# Reading a Minibinder Interface on an Archaeal PIN Domain

The target is a PIN domain-containing protein from Archaea, and the sequence shown may be only one domain of it. PIN domains are best known as metal-dependent nucleases.

Target sequence: MIGISVNLFFDTSVLVYAFDSSDGVKHKACIELIDKVHSKGEKIAISSQILMELYNVITQYISNPVSADNAAAIVSDFVDADGWIKLEYSALIAKRASLTASRSKIKIWDALIAETMREYGIITIVTENVKDFKKVPGIKVINPFK

The binder is a minibinder of 65 residues.

Starting binder sequence: MNEKQKQLILRKAILSVLRFSSLTLEQVKKQYEKLQELSEFFPDDEDVAFYLKKFKKAYKRKKKQ

The two are predicted to dock like this:
């Protein structure tokens, strides 16, 4: 009971859809969800890992890449925005992630997301990657596009 | 007004939505006015219409506070 948060954690792809309007249906769905959560006065969780992945994707892999300077400004906006909880991971969390990746047979970067969430008592992730995150004990998964 | 300018305004609108709870009434009003102007130049653009509606609603909400 104490230490479990009701906040939703958003994975990188959901932030990318919210930022990049090239898939209009998914873009609007992500924007509507963010607006809904924030209009209730609630915060959305992300992590330092998510911010770095976002930087990488928007500078390298979207149709209209953002310059390095603009990507840094976007990361800074998230860090400074009070509607977003910015989770961090230590070496101890990285150690736990390596064990989780092995035990649950998922990618190390997904395991790191899960163990970062767990350290802060956040149990629900919003992601398209339902299959992989469902393999992690104690994590609830929401697909924002269904 | 051109396609590059439209995309810059829409990008700022997207970033503003991410921060609505942190924005002042004046900040929301300023962006709403830019989207109104943009809709005059691009009246059939679905993304412009979407964000214009969002900022109109946000502006009304902030005014009531």
């Amino acid at each position: 009971m104490i230490g479990i948060s009701v906040n939703l954690f958003f994975d990188t792809s959901v932030l990318v859809y919210a930022f990049d309007s090239s898939d209009g249906v998914k873009h609007k769905a992500c924007i509507e969800l963010i607006d809904k959560v924030h209009s209730k006065g609630e915060k959305i969780a992300i992590s330092s890992q998510i911010l770095m992945e976002l930087y990488n994707v928007i500078t390298q892999y979207i149709s209209n890449p953002v310059s390095a300077d603009n990507a840094a400004a976007i990361v800074s906006d998230f860090v400074d925005a009070d509607g977003w909880i910015k989770l961090e991971y230590s070496a101890l969390i990285a150690k736990r992630a390596s064990l989780t990746a092995s035990r649950s047979k998922i990618k190390i970067w997904d395991a790191l997301i899960a163990e970062t969430m767990r350290e802060y008592g956040i149990i629900t992730i919003v992601t398209e990657n339902v299959k992989d995150f469902k393999k992690v004990p104690g994590i609830k998964v929401i697909n924002p596009f269904k | 007004m051109n396609e590059k300018q439209k995309q810059l305004i829409l990008r700022k609108a997207i970033l503003s939505v991410l921060r609505f709870s942190s924005l002042t009434l004046e900040q929301v009003k300023k962006q709403y006015e830019k989207l109104q102007e943009l809709s005059e130049f691009f009246p059939d653009d679905e993304d412009v219409a979407f964000y214009l509606k969002k900022f109109k609603k946000a502006y009304k909400r902030k005014k009531k506070q």

The site poses a mixed chemical problem. Target residues Phe19, Ile31, Ile34, Ile74 and Phe78 offer greasy surface that favors nonpolar partners. Around them sit charged groups: Lys28 on one side, and the acids Glu32, Asp35, Asp77 and Asp82 elsewhere. His27 and His38 add polar, aromatic rings. A binder must cover the grease without stranding charge against it, and must meet the charged rim with suitable partners.

The starting binder does this with two helices. From helix 1, Arg11, Ile14, Leu15, Val17 and Leu18 face the greasy patch, and the backbone of Leu18 hydrogen-bonds to target Trp84. From helix 3, Asp47 pairs with Lys28, Phe50 covers Lys28, Ile31 and Glu32, Tyr51 hydrogen-bonds to His27, and Lys54 pairs with Glu32 and Asp35.

Everything here, structures and outcomes alike, is computed by a model rather than measured in a laboratory. Each trial is compared with the baseline, the best design so far.

## Trial 1: D47Q

The mutation D47Q, on helix 3, is predicted to be harmless: predicted affinity is about unchanged, and the baseline stays as it is. In the baseline, binder Asp47 forms a salt bridge with target Lys28. Gln47 has no charge to offer that lysine, but it hydrogen-bonds to target Ser21, both to its side chain and to its backbone. Binder Arg11 also gains a hydrogen bond to the backbone of target Asn64. The new polar contacts probably make up for the lost charge pair.

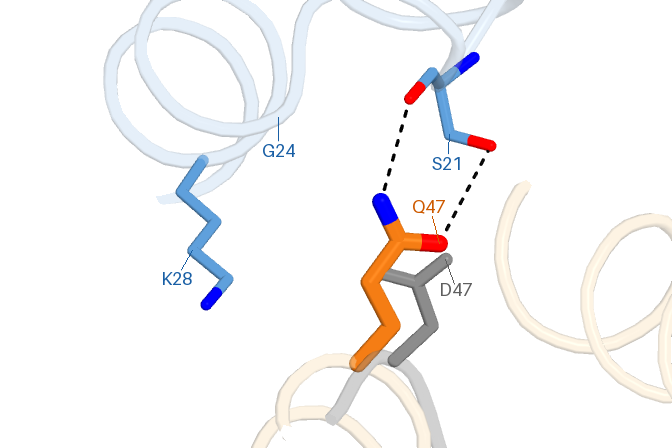
Close-up of D47Q near target Ser21, Gly24 and Lys28, with the old side chain in gray, the new one in orange and the target's residues in blue. Throughout, dashed lines are the polar contacts of just the one model drawn; the text goes by what most predictions agree on, which may be fewer bonds.

## Trial 2: I14Q

Placing a polar side chain in the middle of helix 1, I14Q leaves predicted affinity about level, so the baseline is kept. Ile14 rests against target Phe19 and His27. Gln14 still touches His27 and hydrogen-bonds to Ser21 and to the backbone of Phe19, but the whole binder shifts. In the new pose Arg11 gains contacts with Phe19 and Asn64, while Leu18 loses both Phe78 and its backbone hydrogen bond to Trp84. Gains and losses seem to balance, though with so much moving, the result says little about position 14 alone.

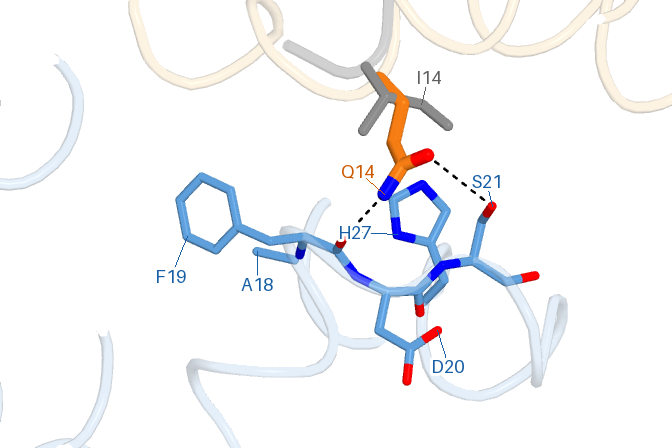
Close-up of I14Q, with the old binder laid onto the new pose, near target Ala18, Phe19, Asp20, Ser21 and His27.

## Trial 3: S22Y

S22Y, near the end of helix 1, is expected to reduce affinity, and the baseline does not change. Ser22 only grazes target Asp82 and Gly83. Tyr22 lies more fully against the same two residues, so the contacts alone do not explain the decline. One possible reason is size: tyrosine is far bulkier than serine, and this spot may have little room for it.

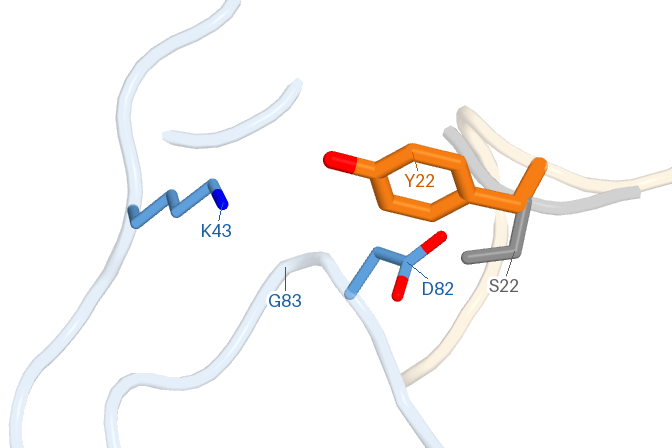
Close-up of S22Y near target Lys43, Asp82 and Gly83.

## Trial 4: F20K/S22V/Y51I/R61T

Together, the four mutations F20K/S22V/Y51I/R61T are predicted to destabilize the complex strongly; the baseline stands. In the baseline, Phe20 skims target Asp35, Ser22 skims Asp82 and Gly83, and Arg61 lies loosely near Asp35 and Ser39. Tyr51 does more, hydrogen-bonding to His27. The model finds no reliable placement for the variant, so its new contacts cannot be read. Isoleucine cannot make a side-chain hydrogen bond, so losing the one to His27 may contribute, but nothing here separates the four changes.

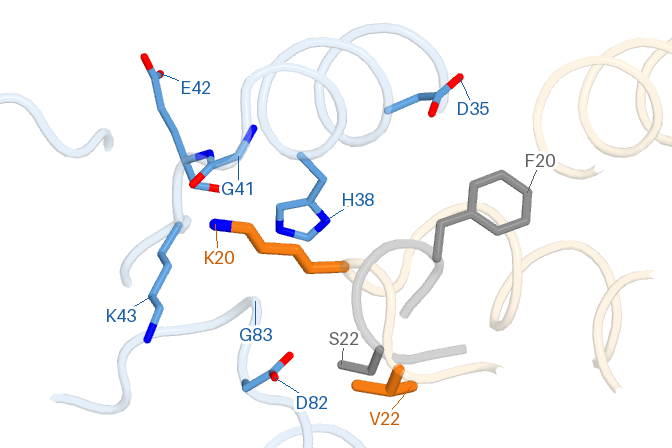
Close-up of F20K/S22V, with the variant laid onto the earlier design's pose, near target Asp35, His38, Gly41, Glu42, Lys43, Asp82 and Gly83.

## Trial 5: R61Q

No real change in predicted affinity follows from R61Q, toward the far end of helix 3, and the baseline carries on. Arg61 makes only slight contact with target Asp35 and Ser39, and Gln61 makes no lasting contact with the target at all. Removing a positive charge near Asp35 could have been costly, but an arginine held this loosely probably contributes little in this pose.

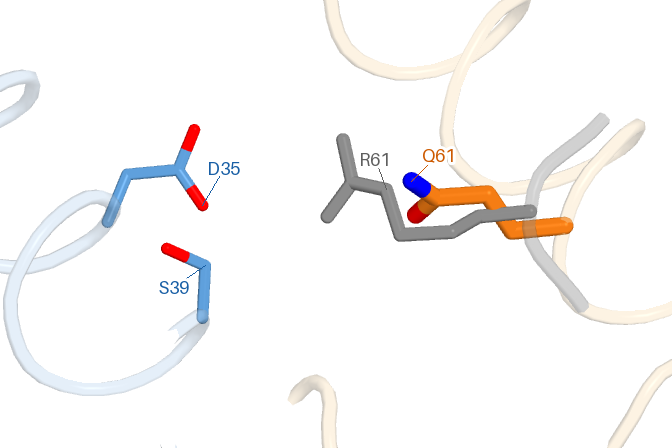
Close-up of R61Q near target Asp35 and Ser39.

## Trial 6: E46Q

E46Q, on helix 3, is predicted to be harmless, with affinity about the same and the baseline retained. Glu46 sits at the edge of target Lys28, touching it only lightly, and Gln46 does likewise. The mutation removes a negative charge beside a positive one, yet no salt bridge is present here to be lost, which probably explains the small effect.

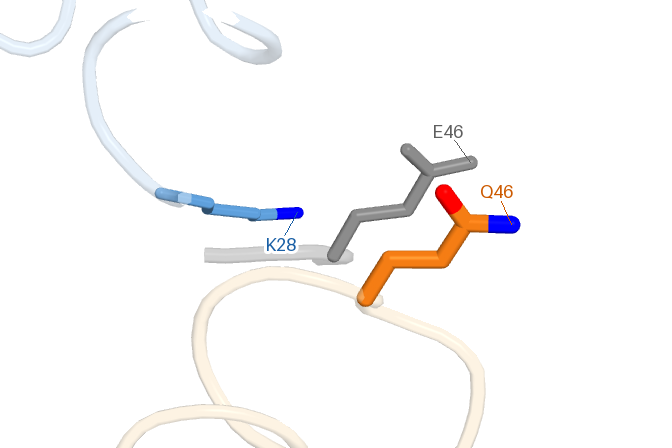
Close-up of E46Q near target Lys28.

## Trial 7: F50D

With F50D, in the middle of helix 3, predicted affinity decreases by a large margin, and the baseline is unchanged. Phe50 lies across target Lys28, Ile31 and Glu32, covering both the nonpolar isoleucine and its charged neighbors. The model no longer places the variant with confidence, so there are no new contacts to interpret. The likely cause is the swap of a large aromatic ring for a small, charged side chain that cannot cover Ile31 and would sit near the like-charged Glu32.

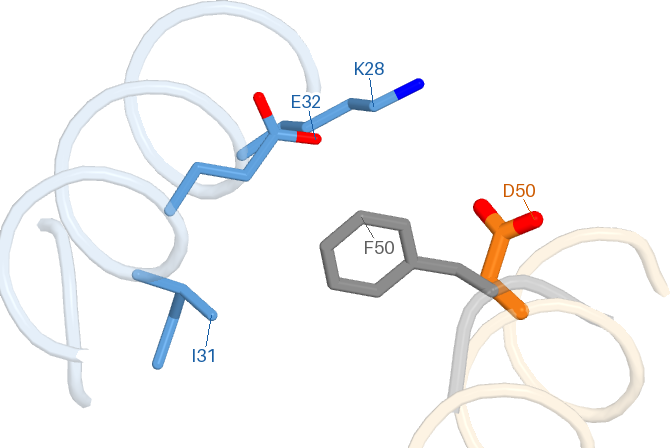
Close-up of F50D near target Lys28, Ile31 and Glu32.

## Trial 8: R11Q/R19E

The pair R11Q/R19E, both on helix 1, is expected to reduce affinity, and the baseline remains in place. Arg11 lies against target Phe19, while Arg19 just reaches Asp77 and Ala81. The variant has no dependable pose. Reversing the charge at position 19 puts a glutamate near the target's Asp77, where like charges should repel, but the trial cannot say how much of the loss belongs to either mutation.

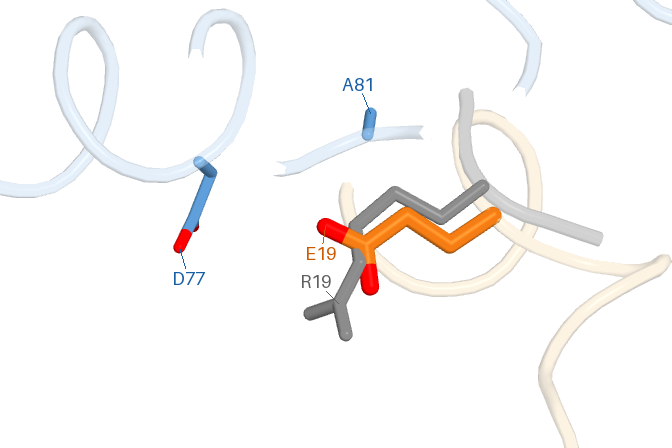
Close-up of R19E near target Asp77 and Ala81.

## Trial 9: S21P

S21P, near the end of helix 1, is predicted to stabilize the complex by a large margin, and it becomes part of the new baseline. Ser21 merely brushes target Asp82 and Gly83. Pro21 settles against His38 and Gly83, perhaps because its nonpolar ring suits the face of the histidine better than a small hydroxyl does. Nearby, Leu18 gains contact with Phe19 while Ile14 loses it. These changes are modest, so they may not account for the full size of the gain.

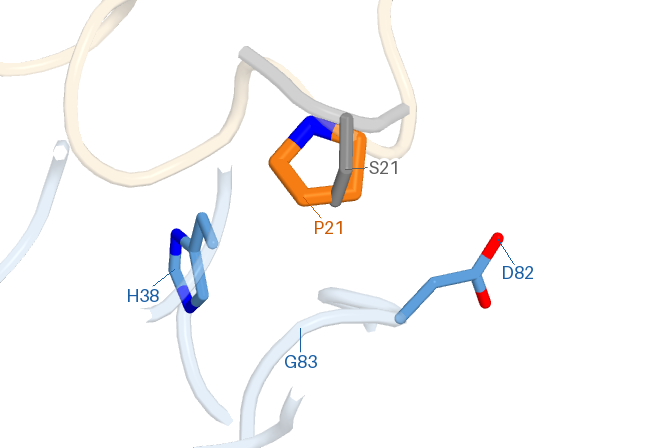
Close-up of S21P near target His38, Asp82 and Gly83.

## Trial 10: L18I/K54M

Predicted affinity increases with L18I/K54M, one mutation on each interface helix, and both are carried into the baseline. Leu18 touches target Phe19 and Ile34; Ile18 touches Phe19, Phe78 and Trp84, and keeps the backbone hydrogen bond to Trp84. Lys54 forms salt bridges with Glu32 and Asp35. Met54 gives these up but lies against Ile31 as well as the two acids. Better nonpolar coverage may outweigh the lost charge pairs, although the two mutations are never tested apart.

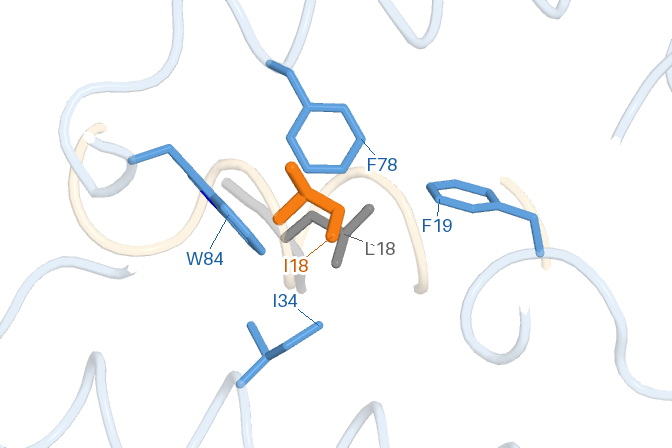
Close-up of L18I near target Phe19, Ile34, Phe78 and Trp84.

## Trial 11: S22Y

S22Y returns on the updated baseline, and here it is predicted to be strongly harmful, so Ser22 stays. Ser22 now sits against target Asp82. Tyr22 makes only weak contact with Asp80 and Asp82, while binder Phe20 gains contact with Asp35. As in the earlier test of this mutation, the larger side chain appears to fit poorly, and this time the weaker contact with Asp82 agrees with the outcome.

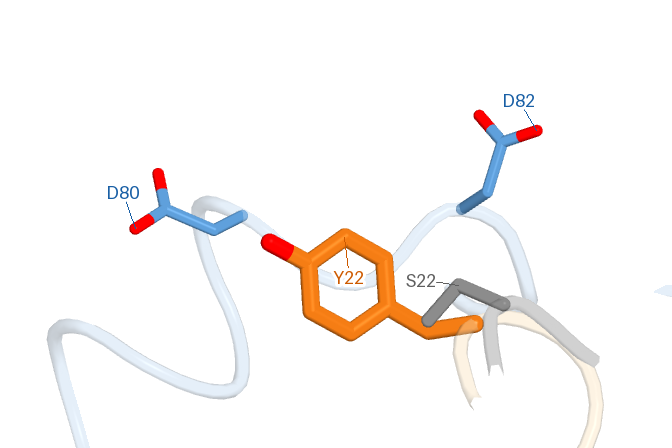
Close-up of S22Y near target Asp80 and Asp82.

## Trial 12: I14D

I14D is expected to reduce affinity greatly, leaving the baseline as it was. Ile14 lies against target Phe19 and His27. Asp14 hydrogen-bonds to His27 but abandons Phe19. Leu15 picks up Phe19 and Ile74, while Glu46 loses a salt bridge with Lys28 and Tyr51 loses contact with Ile31. A charged side chain is probably a poor neighbor for Phe19. The uncharged Gln14 was tolerated, but only in a shifted pose.

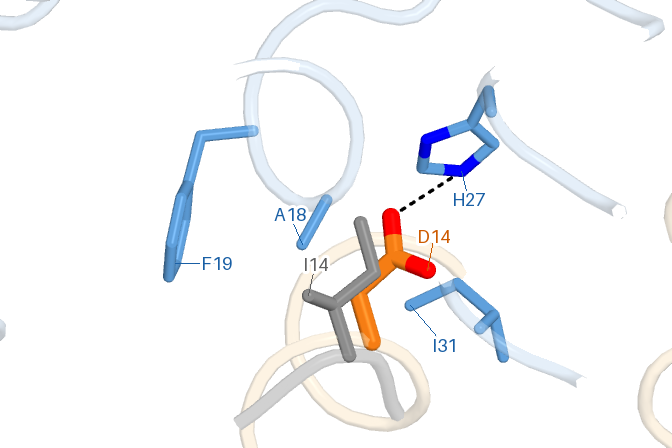
Close-up of I14D near target Ala18, Phe19, His27 and Ile31.

## Trial 13: D47I

D47I, on helix 3, is predicted to be helpful, and the baseline now carries Ile47. In this baseline Asp47 has only slight contact with target Lys28, no longer the salt bridge seen at the start. Ile47 rests against Lys28 more fully, though Arg19 loses its contact with Asp77. Isoleucine can probably cover the nonpolar part of the lysine side chain, which may be worth more than a weakly used charge.

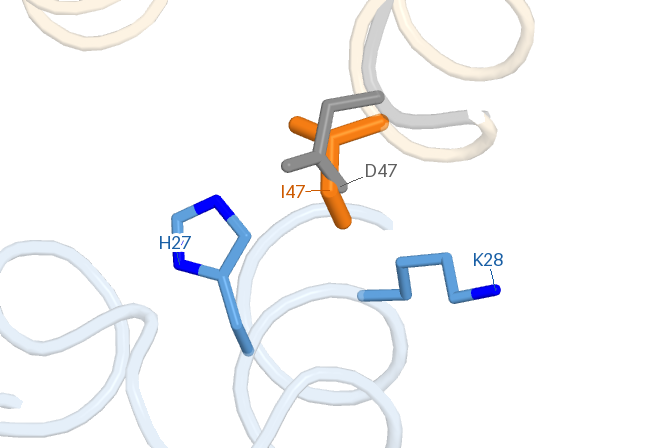
Close-up of D47I near target His27 and Lys28.

## Trial 14: K4A/I9A/R11L/Y51H

The set K4A/I9A/R11L/Y51H is expected to enhance affinity, and all four mutations join the baseline. Lys4 and Ile9 have no lasting target contact before or after becoming alanine. Arg11 lightly touches target Val66 and Asn70, whereas Leu11 lies against Phe19, Asn70 and Ile74. His51 keeps what Tyr51 had: a hydrogen bond to His27 and contact with Ile31. Elsewhere, Arg19 regains Asp77, while Ile47 loses Lys28 and Met54 loses Ile31. The clearest new contacts are at Leu11, a nonpolar residue on a greasy patch, but no trial isolates its share.

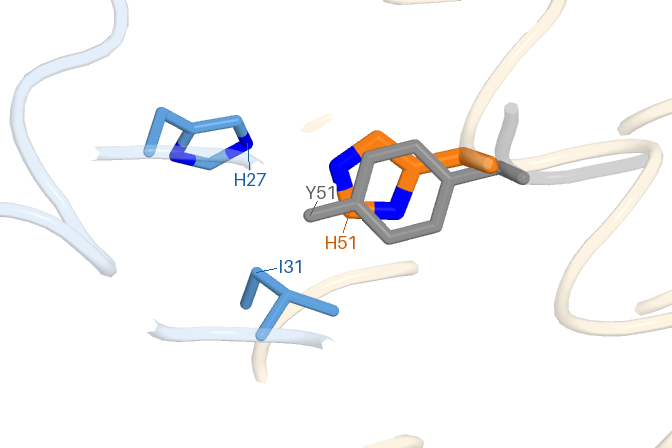
Close-up of Y51H near target His27 and Ile31.

## Trial 15: I14V/I18A/R19Q/E46F

Combining I14V/I18A/R19Q/E46F is predicted to destabilize the complex severely, and the baseline holds. Before the change, Ile14 covers target Ala18, Phe19 and His27, and Ile18 covers Phe78 and Trp84. Arg19 and Glu46 form salt bridges with Asp77 and Lys28. The variant yields no trustworthy pose. It trims two nonpolar side chains and removes both charged partners, a plausible joint cause, with no way to rank the four.

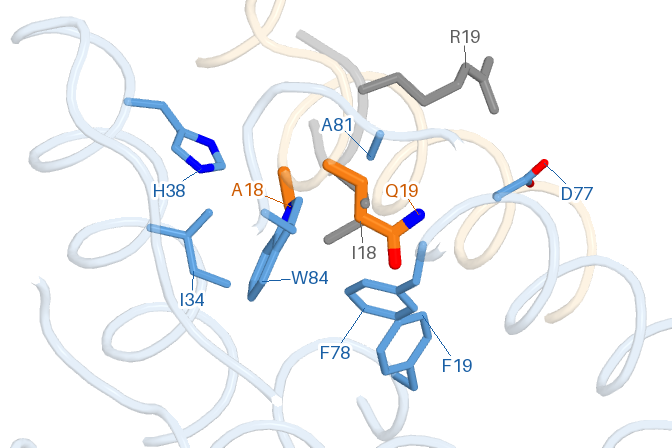
Close-up of I18A/R19Q near target Phe19, Ile34, His38, Asp77, Phe78, Ala81 and Trp84.

## Trial 16: L15I/V17L

L15I/V17L, two nonpolar swaps on helix 1, make no clear difference to predicted affinity, and the baseline is kept. Ile15 touches target Ile74 and Asp77 just as Leu15 does. Leu17 keeps Ile31 but loses Ile34, while Ile18 regains Phe19 and Met54 regains Ile31. Since greasy side chains replace greasy side chains of similar size, a near-neutral result is reasonable.

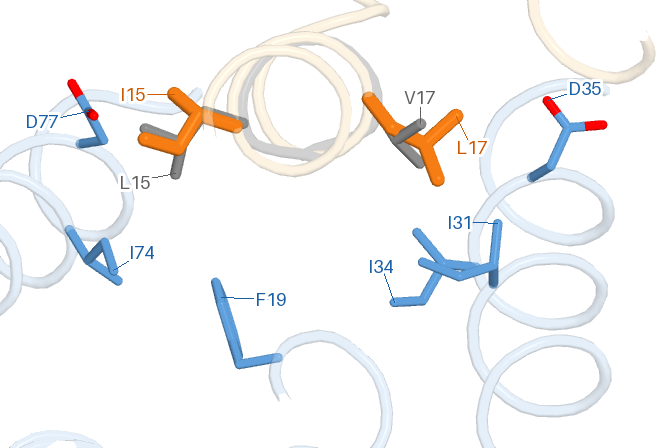
Close-up of L15I/V17L near target Phe19, Ile31, Ile34, Asp35, Ile74 and Asp77.

## Trial 17: E37A

E37A, on helix 2, is predicted to be harmless, and the baseline does not move. Neither Glu37 nor Ala37 has lasting contact with the target. With nothing gained or lost at the interface, an outcome close to neutral is what one would expect.

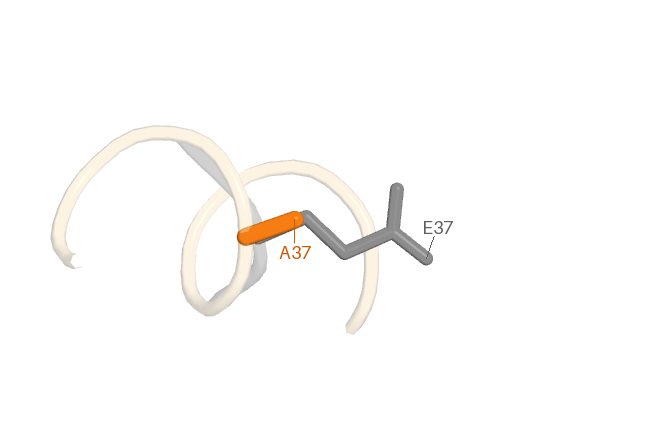
Close-up of E37A on helix 2, where no target residue is close enough to be drawn.

## The overall best design

The best design is the baseline set in trial 14. It carries K4A/I9A/R11L/L18I/S21P/D47I/Y51H/K54M, and its predicted affinity is far above that of the starting binder.

Final binder sequence: MNEAQKQLALLKAILSVIRFPSLTLEQVKKQYEKLQELSEFFPDDEIVAFHLKMFKKAYKRKKKQ

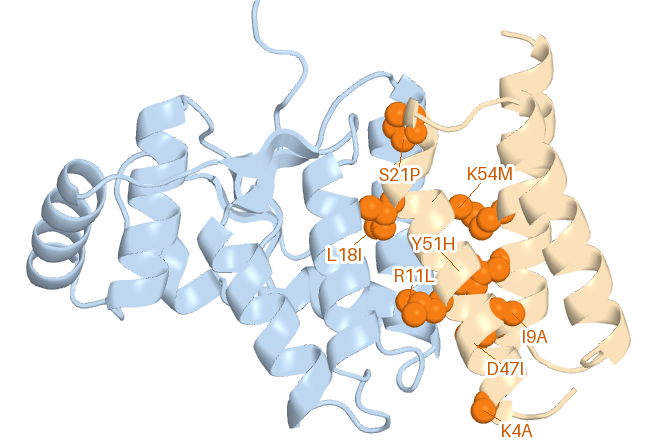
The whole final complex, with the target in pale blue, the binder in pale orange, and the side chains that differ from the start as orange spheres.

## What this target wants from a binder

The predictions favor a nonpolar stripe along helix 1. Positions 11, 14, 15, 17 and 18 face target Phe19, Ile31, Ile34, Ile74, Phe78 and Trp84. Leucine, isoleucine and valine serve well there, and positions 15 and 17 appear to tolerate exchanges among them. Aspartate at 14 is best avoided. Leu11 and Ile18 look favorable, but each arrives with other mutations, so their own shares remain uncertain.

At the end of that helix, proline at 21 has the clearest support, as a single mutation with a large predicted gain beside His38 and Gly83. Position 22 is better left small: tyrosine fails there in both settings.

On helix 3, position 50 calls for a large aromatic side chain over Lys28, Ile31 and Glu32, and aspartate there is strongly disfavored. Isoleucine suits 47, where glutamine is merely neutral. A histidine at 51 keeps the hydrogen bond to His27, and methionine at 54 is compatible with the neighboring acids, though both come from combined trials.

Charge seems to matter most at the rim. In the final model, Arg19 pairs with Asp77, Glu46 with Lys28, and Arg61 with Asp35. Keeping these pairs is sensible but not proven necessary: E46Q and R61Q were neutral in the starting design, before those salt bridges appeared, and changes at 19 were tested only in combination. Residues that never touch the target, such as Glu37, offer little to gain in predicted affinity.